# Fitting an antibody to a Muribaculaceae helix-turn-helix protein

This site on a helix-turn-helix domain-containing protein from Muribaculaceae mixes leucines and aromatic rings with charged and polar side chains. An antibody Fv must cover the oily parts of this mostly helical surface while accommodating neighbours that prefer water. All structures and outcomes here come from a model's assessment of the interface, not from measurement.

Target: MRKFKGVAEPLGTGLSHEETLLLLNAGYDVGEIAATKGIKERTVYGHIAGLIRDDKLSDFSSVITREQYLRVMAVAKENPEEMYTILADEMPPGLPGVALAISDYLLRQKDK

Starting antibody: VH: QVQLQESGPGLVKPSETLSLTCTVSGFPVDFYNVHWVRQAPGKGLEWLGVILFTGNTHYNTPFTSRLTISVDTSKNQFSLKLSSVTAADTAVYYCARSENGAFDHWGQGTLVTVSS VL: EIVLTQSPDFQSVTPKEKVTITCRASQSVDTNLHWYQQKPDQSPKLLIKHAMFLASGIPSRFSGSGSGTDFTLTINSLEAEDAATYYCQQGYSKPTTFGQGTKLEIK

This is the structural model for those sequences.
């Protein structure tokens, strides 16, 4: 079963995820990464969610807009158990998974 | 366009508190991390601390008892206060924005001299 | 704390020549190592981010390489305007740290 909340078994740490991280560090946005790698934006978002869970990415400005981030925080506060479903109606495919990873990351930062 | 600009008194007396403001534009202050870095005349760069977009702060070890970094989101301003200054605190003070560990934008810097 | 040691401290170089500056970290910083140029009376300017990627607006004569503990900044075909002090910086762990600087002069 997938371990969504923990970091004991990081999701998405293979070579393709490291390639996505390299391109993010080079300044490419999600669309540019997808085009360069010949994959869907949804798949790039999947890589990004894995990188966040593995603590390899903690700057979100190249991945989501501030408005999307504030929306994620509002949903996490008011409807945490329905977050994926709510955001899936509002965001591109794959981005709700990133939102969950961001929310989990922020909870882990509070414990530190 | 991303801009950061430091301001504050250029002269501070020993034992007093150094107080600086970093006014920013071109990015949301609650979504980026902002650092303070200083450079004594003729010397290298010294990291002082950071305020994360979450509001959490981290200070370099020598400054933990004297340094406060804060943000006023309504004014797009970051502040630095360094208490109990001595001549060793004479430096150019910079604020800088970071992205995944790199300082991609810097203010012009402001010289603060600690002198009687 | 991660100590960054640059080499050399100072170098005087003829225009058009290749310059190599090194940065050694006391422990691994993965690729979270960045290079800055600082001219007299100016703020630092980001040159290379994440070991090897040019920052926006930086000429292609600048390049970077390395990972882990050993990093290199290279300037191919040096220009007179490249006279400056160069710093490496790691963003891998807090406190973030800088190298001591390398002053580059042009003959």
């Amino acid at each position: 079963m997938r371990k969504f909340k923990g970091v004991a078994e990081p999701l998405g740490t293979g070579l393709s995820h490291e390639e996505t991280l390299l391109l993010l560090n080079a300044g490419y946005d999600v669309g540019e990464i997808a085009a360069t790698k010949g994959i869907k934006e949804r798949t790039v978002y999947g890589h990004i969610a894995g990188l966040i869970r593995d603590d390899k990415l903690s700057d979100f400005s190249s991945v989501i807009t501030r408005e999307q981030y504030l929306r994620v925080m509002a949903v996490a506060k008011e409807n945490p158990e329905e977050m994926y479903t709510i955001l899936a109606d509002e965001m591109p495919p794959g981005l709700p998974g990133v939102a969950l990873a961001i929310s989990d990351y922020l909870l882990r930062q509070k414990d530190k | 366009q991303v801009q950061l600009q430091e301001s504050g008194p250029g002269l501070v007396k020993p034992s007093e508190t150094l107080s600086l403001t970093c006014t920013v534009s071109g990015f949301p202050v609650d979504f980026y991390n902002v650092h303070w870095v200083r450079q004594a005349p003729g010397k290298g760069l010294e990291w002082l601390g950071v305020i994360l977009f979450t509001g959490n702060t981290h200070y370099n070890t020598p400054f933990t008892s004297r340094l406060t970094i804060s943000v006023d989101t309504s004014k797009n301003q970051f502040s630095l206060k360094l208490s109990s200054v001595t001549a060793a605190d004479t430096a150019v003070y910079y604020c800088a924005r970071s992205e995944n560990g790199a300082f991609d934008h810097w203010g012009q810097g402001t010289l603060v001299t600690v002198s009687s | 704390e991660i100590v960054l040691t640059q080499s050399p401290d100072f170098q005087s170089v003829t225009p058009k020549e290749k310059v190599t500056i090194t940065c050694r970290a006391s422990q691994s910083v993965d690729t979270n190592l960045h290079w800055y140029q600082q001219k007299p009376d100016q703020s630092p300017k980001l040159l290379i981010k994440h070991a090897m990627f040019l920052a926006s607006g930086i000429p292609s004569r600048f390049s970077g390489s390395g990972s882990g503990t050993d990093f290199t900044l290279t300037i191919n075909s040096l220009e007179a305007e490249d006279a400056a002090t160069y710093y490496c910086q790691q963003g891998y762990s807090k406190p973030t740290t800088f190298g001591q600087g390398t002053k580059l002069e042009i003959k």

Numbering is sequential along each chain, and antibody residues are marked heavy or light. Each variant is made from, and compared with, the best design so far: the incumbent.

## The heavy loops and light CDR2

Q: What does heavy Phe31→His do in CDR1?

A: It is predicted to destabilize the complex. The phenyl ring lies against target Ser61, Ile64, Thr65, Arg66 and Tyr69. Smaller, more polar histidine may fill that space poorly, though the variant cannot be placed reliably.

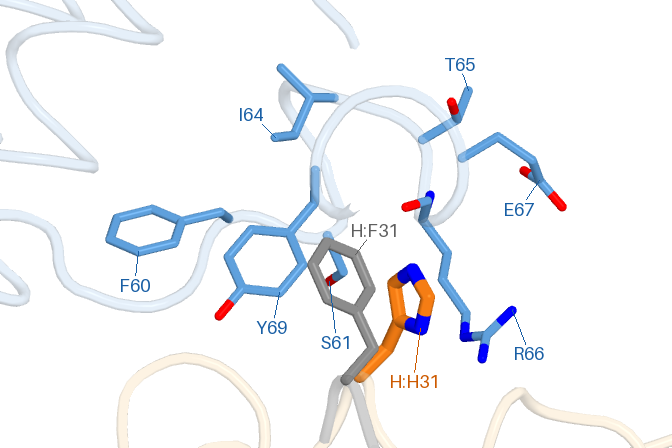
Heavy Phe31→His overlaid on the incumbent's pose near target Ile64 and Tyr69, with the old side chain gray, the new orange and target residues blue. Throughout, dashed lines are the polar contacts of just the one model drawn; the text follows the consensus of the predictions, so the two can differ.

Q: How about heavy Phe31→Val with heavy Glu99→Asn and Asn100→Trp in CDR3?

A: This variant scores below the incumbent. Besides removing the same ring, it replaces a glutamate grazing target Asp59, Ser61 and Ser62 and an asparagine with a backbone hydrogen bond to target Asp59. Its pose is uncertain, and no single mutation can be blamed.

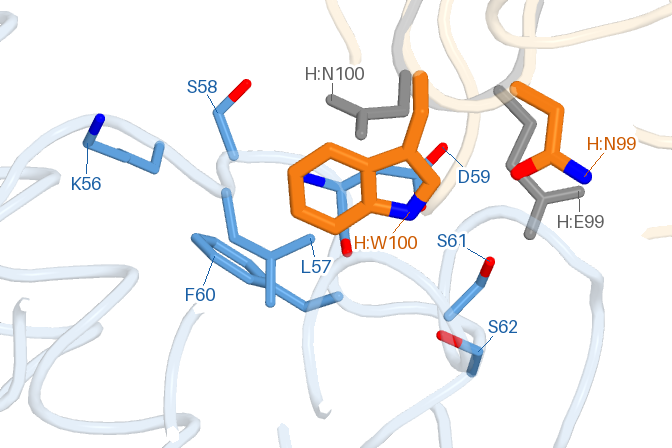
Heavy Asn100→Trp and Glu99→Asn overlaid on the incumbent's pose near target Asp59.

Q: What follows from light Phe53→Met in CDR2?

A: Predicted binding is reduced. Phenylalanine covers target Leu22 and Ala26. Methionine's contacts are unresolved, but a flexible chain may cover this nonpolar patch less well than a rigid ring.

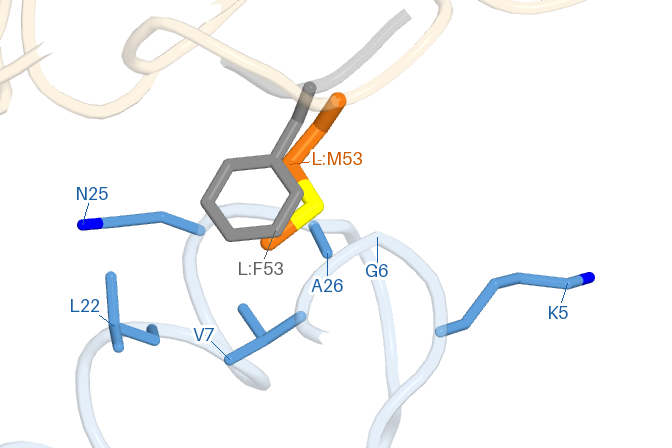
Light Phe53→Met beside target Leu22 and Ala26.

Q: And Phe53→Asp in heavy CDR2?

A: The variant is expected to be a weaker binder. The original ring rests on target Phe60 and Tyr69. No dependable pose emerges for aspartate, whose charge would probably be costly to bury against those aromatics.

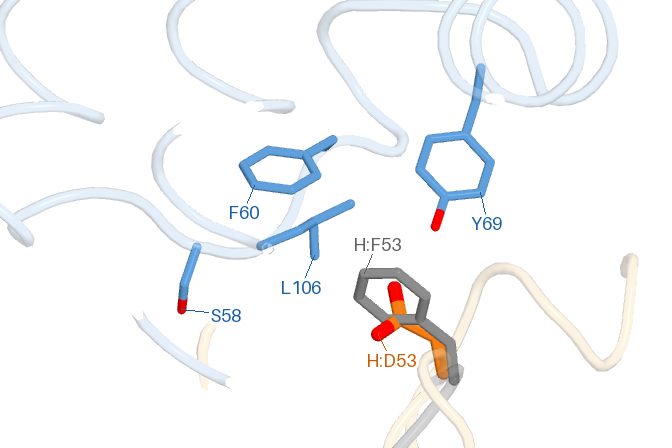
Heavy Phe53→Asp overlaid on the incumbent's pose near target Phe60 and Tyr69.

Q: How does heavy Asn100→Ser fare?

A: It is inferior by the score. The backbone hydrogen bond to target Asp59 might in principle survive, and without a trustworthy new pose the contacts do not explain the loss.

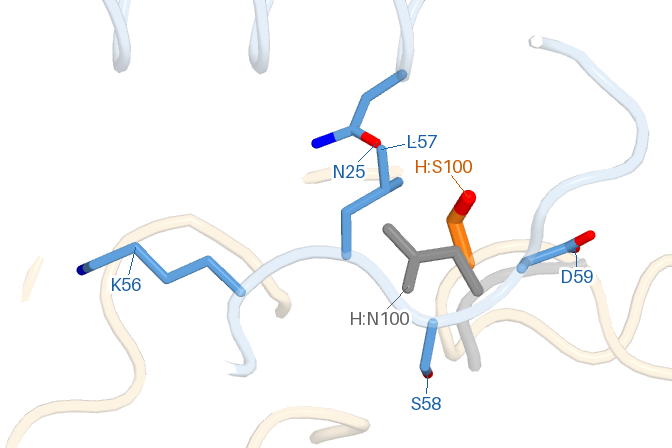
Heavy Asn100→Ser near target Leu57 and Asp59.

## Around target Ser61, Asn25 and Arg66

Q: What happens with heavy Tyr32→His in CDR1?

A: Predicted binding is improved, and the variant becomes the incumbent. Tyrosine presses against target Ser61, whereas histidine only brushes it. A smaller ring may suit this polar spot, but no added contact accounts for the gain.

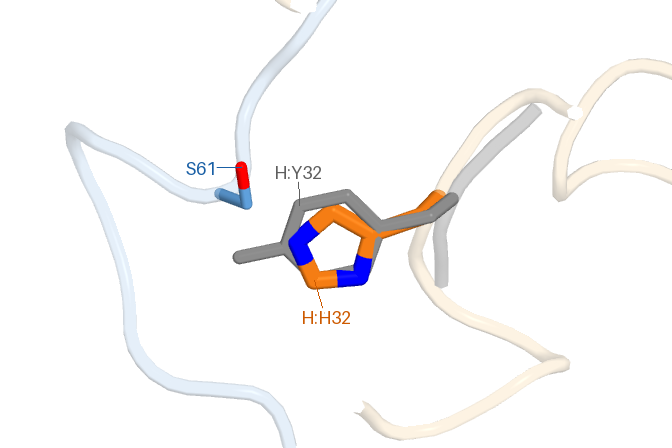
Heavy Tyr32→His beside target Ser61.

Q: What of heavy Asn33→Glu and Glu99→Asp with light His50→Ala?

A: Together they are predicted to destabilize the complex. Heavy Asn33 in CDR1 has no persistent contact and heavy Glu99 only glancing ones, while light His50 in CDR2 leans on target Asn25. Losing that ring or adding negative charge could matter, but the new arrangement is unclear.

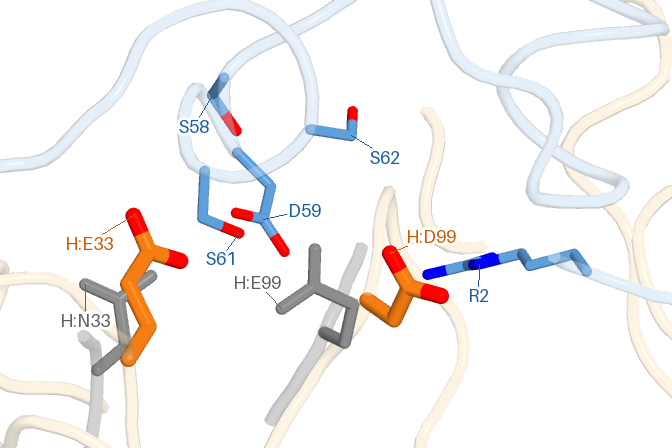
Heavy Glu99→Asp and Asn33→Glu near target Asp59 and Ser61.

Q: Where does heavy Asn33→Lys with light Lys49→Leu and Phe53→Trp rank?

A: It scores far below the incumbent. Light Lys49, a framework residue, skims target Asn25, and light Phe53 covers target Leu22 and Ala26. Tryptophan might crowd that patch, but the pose is unreliable and the mutations cannot be separated.

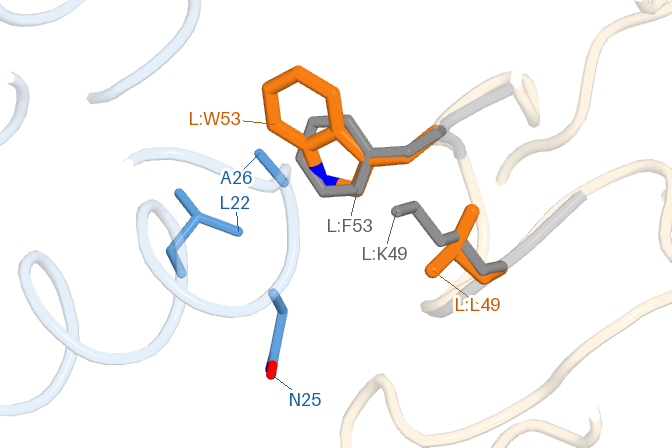
Light Phe53→Trp and Lys49→Leu overlaid on the incumbent's pose near target Leu22, Asn25 and Ala26.

Q: What does heavy Asp30→Val do in CDR1?

A: Predicted binding is greatly reduced. Aspartate lies against target Arg66 and forms a salt bridge with it. Valine cannot pair with that charge, a plausible cause, although its own contacts remain unknown.

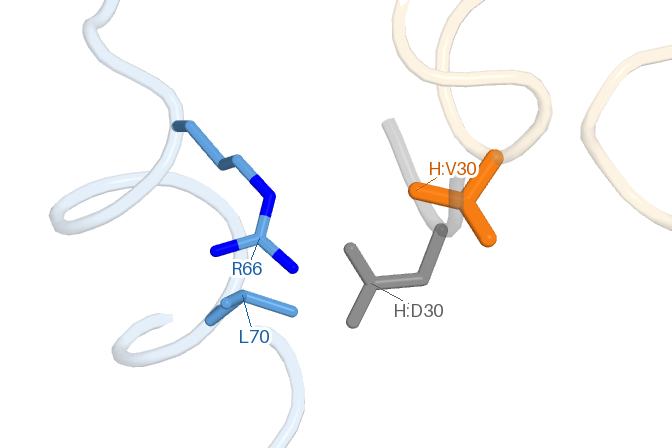
Heavy Asp30→Val near target Arg66 and Leu70.

Q: How does light His50→Leu compare?

A: A much weaker binder is expected. Histidine meets target Asn25, whose amide probably prefers a flat, polar neighbour to a branched hydrocarbon. The model finds no convincing placement for the variant.

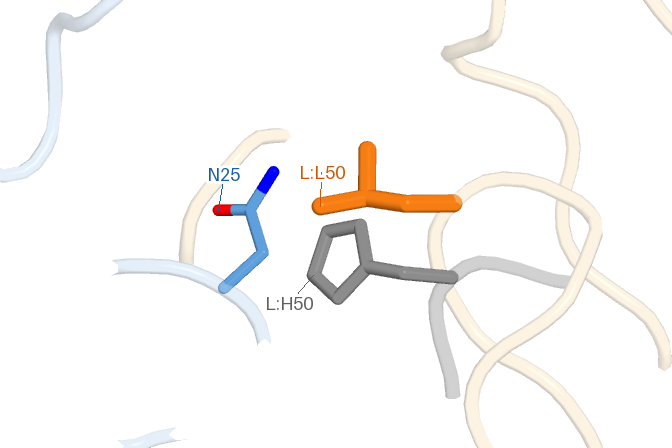
Light His50→Leu beside target Asn25.

## The rim and heavy position 31

Q: What comes of heavy Asn56→Ser in CDR2?

A: Predicted binding is essentially unchanged, and the incumbent stays. Asparagine just reaches target Gln109, while serine makes no lasting contact, suggesting that this touch contributes little.

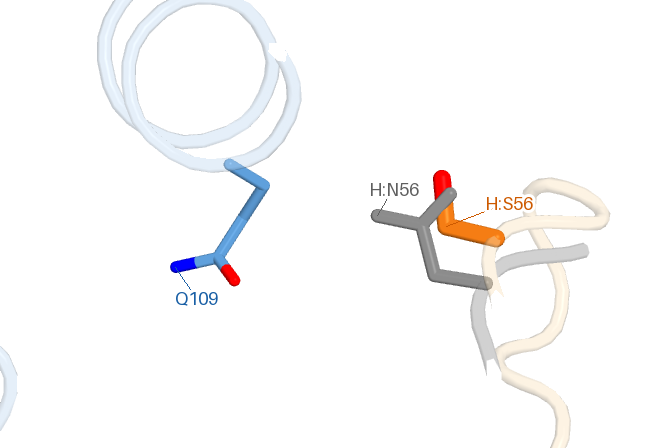
Heavy Asn56→Ser near target Gln109.

Q: And heavy Phe31→Arg?

A: It scores about level with the incumbent and is not kept. Of phenylalanine's partners, arginine retains only target Thr65, and the pose shifts. Target Arg66 loses its packing with heavy Pro28 and its salt bridge to heavy Asp30, while heavy Phe53 leaves target Tyr69 and gains Ser61, Ile64 and Thr65. That ring may compensate by taking over part of the vacated surface.

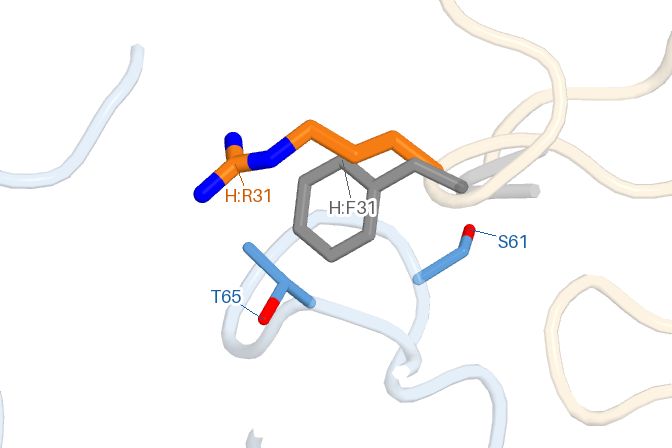
Heavy Phe31→Arg near target Ser61 and Thr65, with the incumbent overlaid on the new pose.

Q: How does Ser93→Gly in light CDR3 fare?

A: The score hardly moves, so serine stays. Neither residue steadily engages the target.

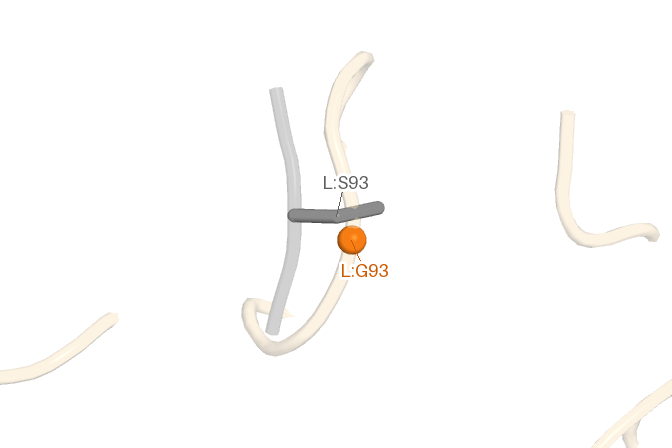
Light Ser93→Gly, with no target residue close enough to draw.

Q: What about heavy Phe31→Tyr and Asn56→Thr with light Met52→Val?

A: The variant is far inferior by the score. Heavy Asn56 only grazes target Gln109, as light Met52 in CDR2 does target Leu22, whereas heavy Phe31 is closely surrounded. An added hydroxyl might fit badly there, but the pose is uncertain and tyrosine is not tested alone.

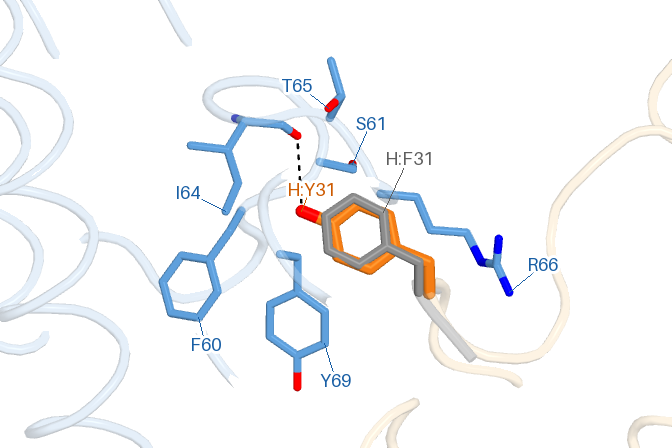
Heavy Phe31→Tyr among target Ser61, Ile64, Arg66 and Tyr69.

## Beside target Asp59 and Phe60

Q: What does heavy Glu99→Val do?

A: It is predicted to stabilize the complex greatly and joins heavy His32 in the incumbent. Glutamate brushes target Asp59, Ser61 and Ser62; valine brushes only Asp59. With no contact gained, relief of repulsion between the acids is a plausible explanation. The earlier asparagine also removes this charge, but its companion mutations may mask any benefit.

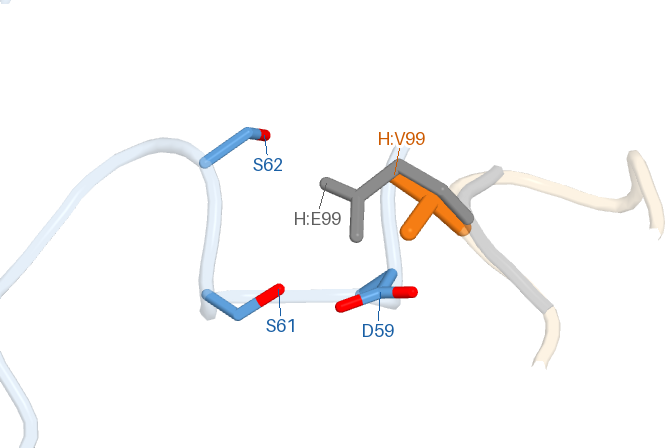
Heavy Glu99→Val near target Asp59, Ser61 and Ser62.

Q: What follows from heavy Phe53→Met with light Leu54→Arg and Pro95→Ile?

A: The variant scores far above the incumbent, and all three mutations are kept. Methionine preserves the packing against target Phe60 and Tyr69 and adds a backbone hydrogen bond to Tyr69, while heavy Thr54 settles against target Leu106. Light Arg54 in CDR2 just reaches target Gly6, where leucine has no stable contact; light position 95 has none before or after. Methionine's flexibility may help its loop seat, but credit belongs to the set.

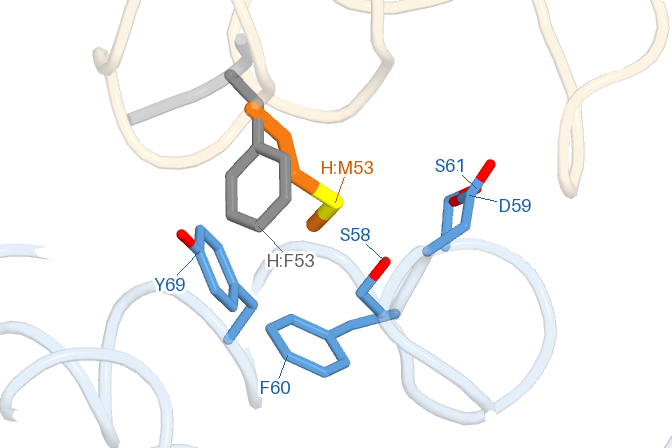
Heavy Phe53→Met beside target Phe60 and Tyr69.

## The whole interface

The best design carries heavy Tyr32→His, Phe53→Met and Glu99→Val with light Leu54→Arg and Pro95→Ile. It scores far above the start, and its interface is modelled with confidence.

Final antibody: VH: QVQLQESGPGLVKPSETLSLTCTVSGFPVDFHNVHWVRQAPGKGLEWLGVILMTGNTHYNTPFTSRLTISVDTSKNQFSLKLSSVTAADTAVYYCARSVNGAFDHWGQGTLVTVSS VL: EIVLTQSPDFQSVTPKEKVTITCRASQSVDTNLHWYQQKPDQSPKLLIKHAMFRASGIPSRFSGSGSGTDFTLTINSLEAEDAATYYCQQGYSKITTFGQGTKLEIK

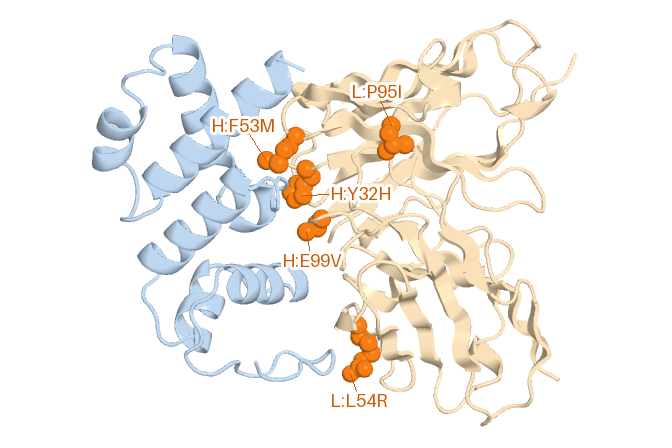
The final complex, with the target pale blue, the antibody pale orange and side chains that differ from the start as orange spheres.

The predictions favor phenylalanine at heavy 31, nestled between target Ser61 and Tyr69, with heavy Pro28 and an acidic heavy Asp30 holding target Arg66. Heavy 53 suits a hydrophobic side chain over target Phe60 and Tyr69. Near target Asp59, they favor uncharged valine at heavy 99 and asparagine at heavy 100, with histidine at heavy 32, which rests against target Ser61 in the final model. On the light chain, they prefer His50 against target Asn25 and Phe53 across target Leu22, Asn25 and Ala26.

They argue against acids at heavy 53 and 99, histidine at heavy 31, serine at heavy 100, methionine at light 53, and aliphatic replacements for heavy Asp30 or light His50.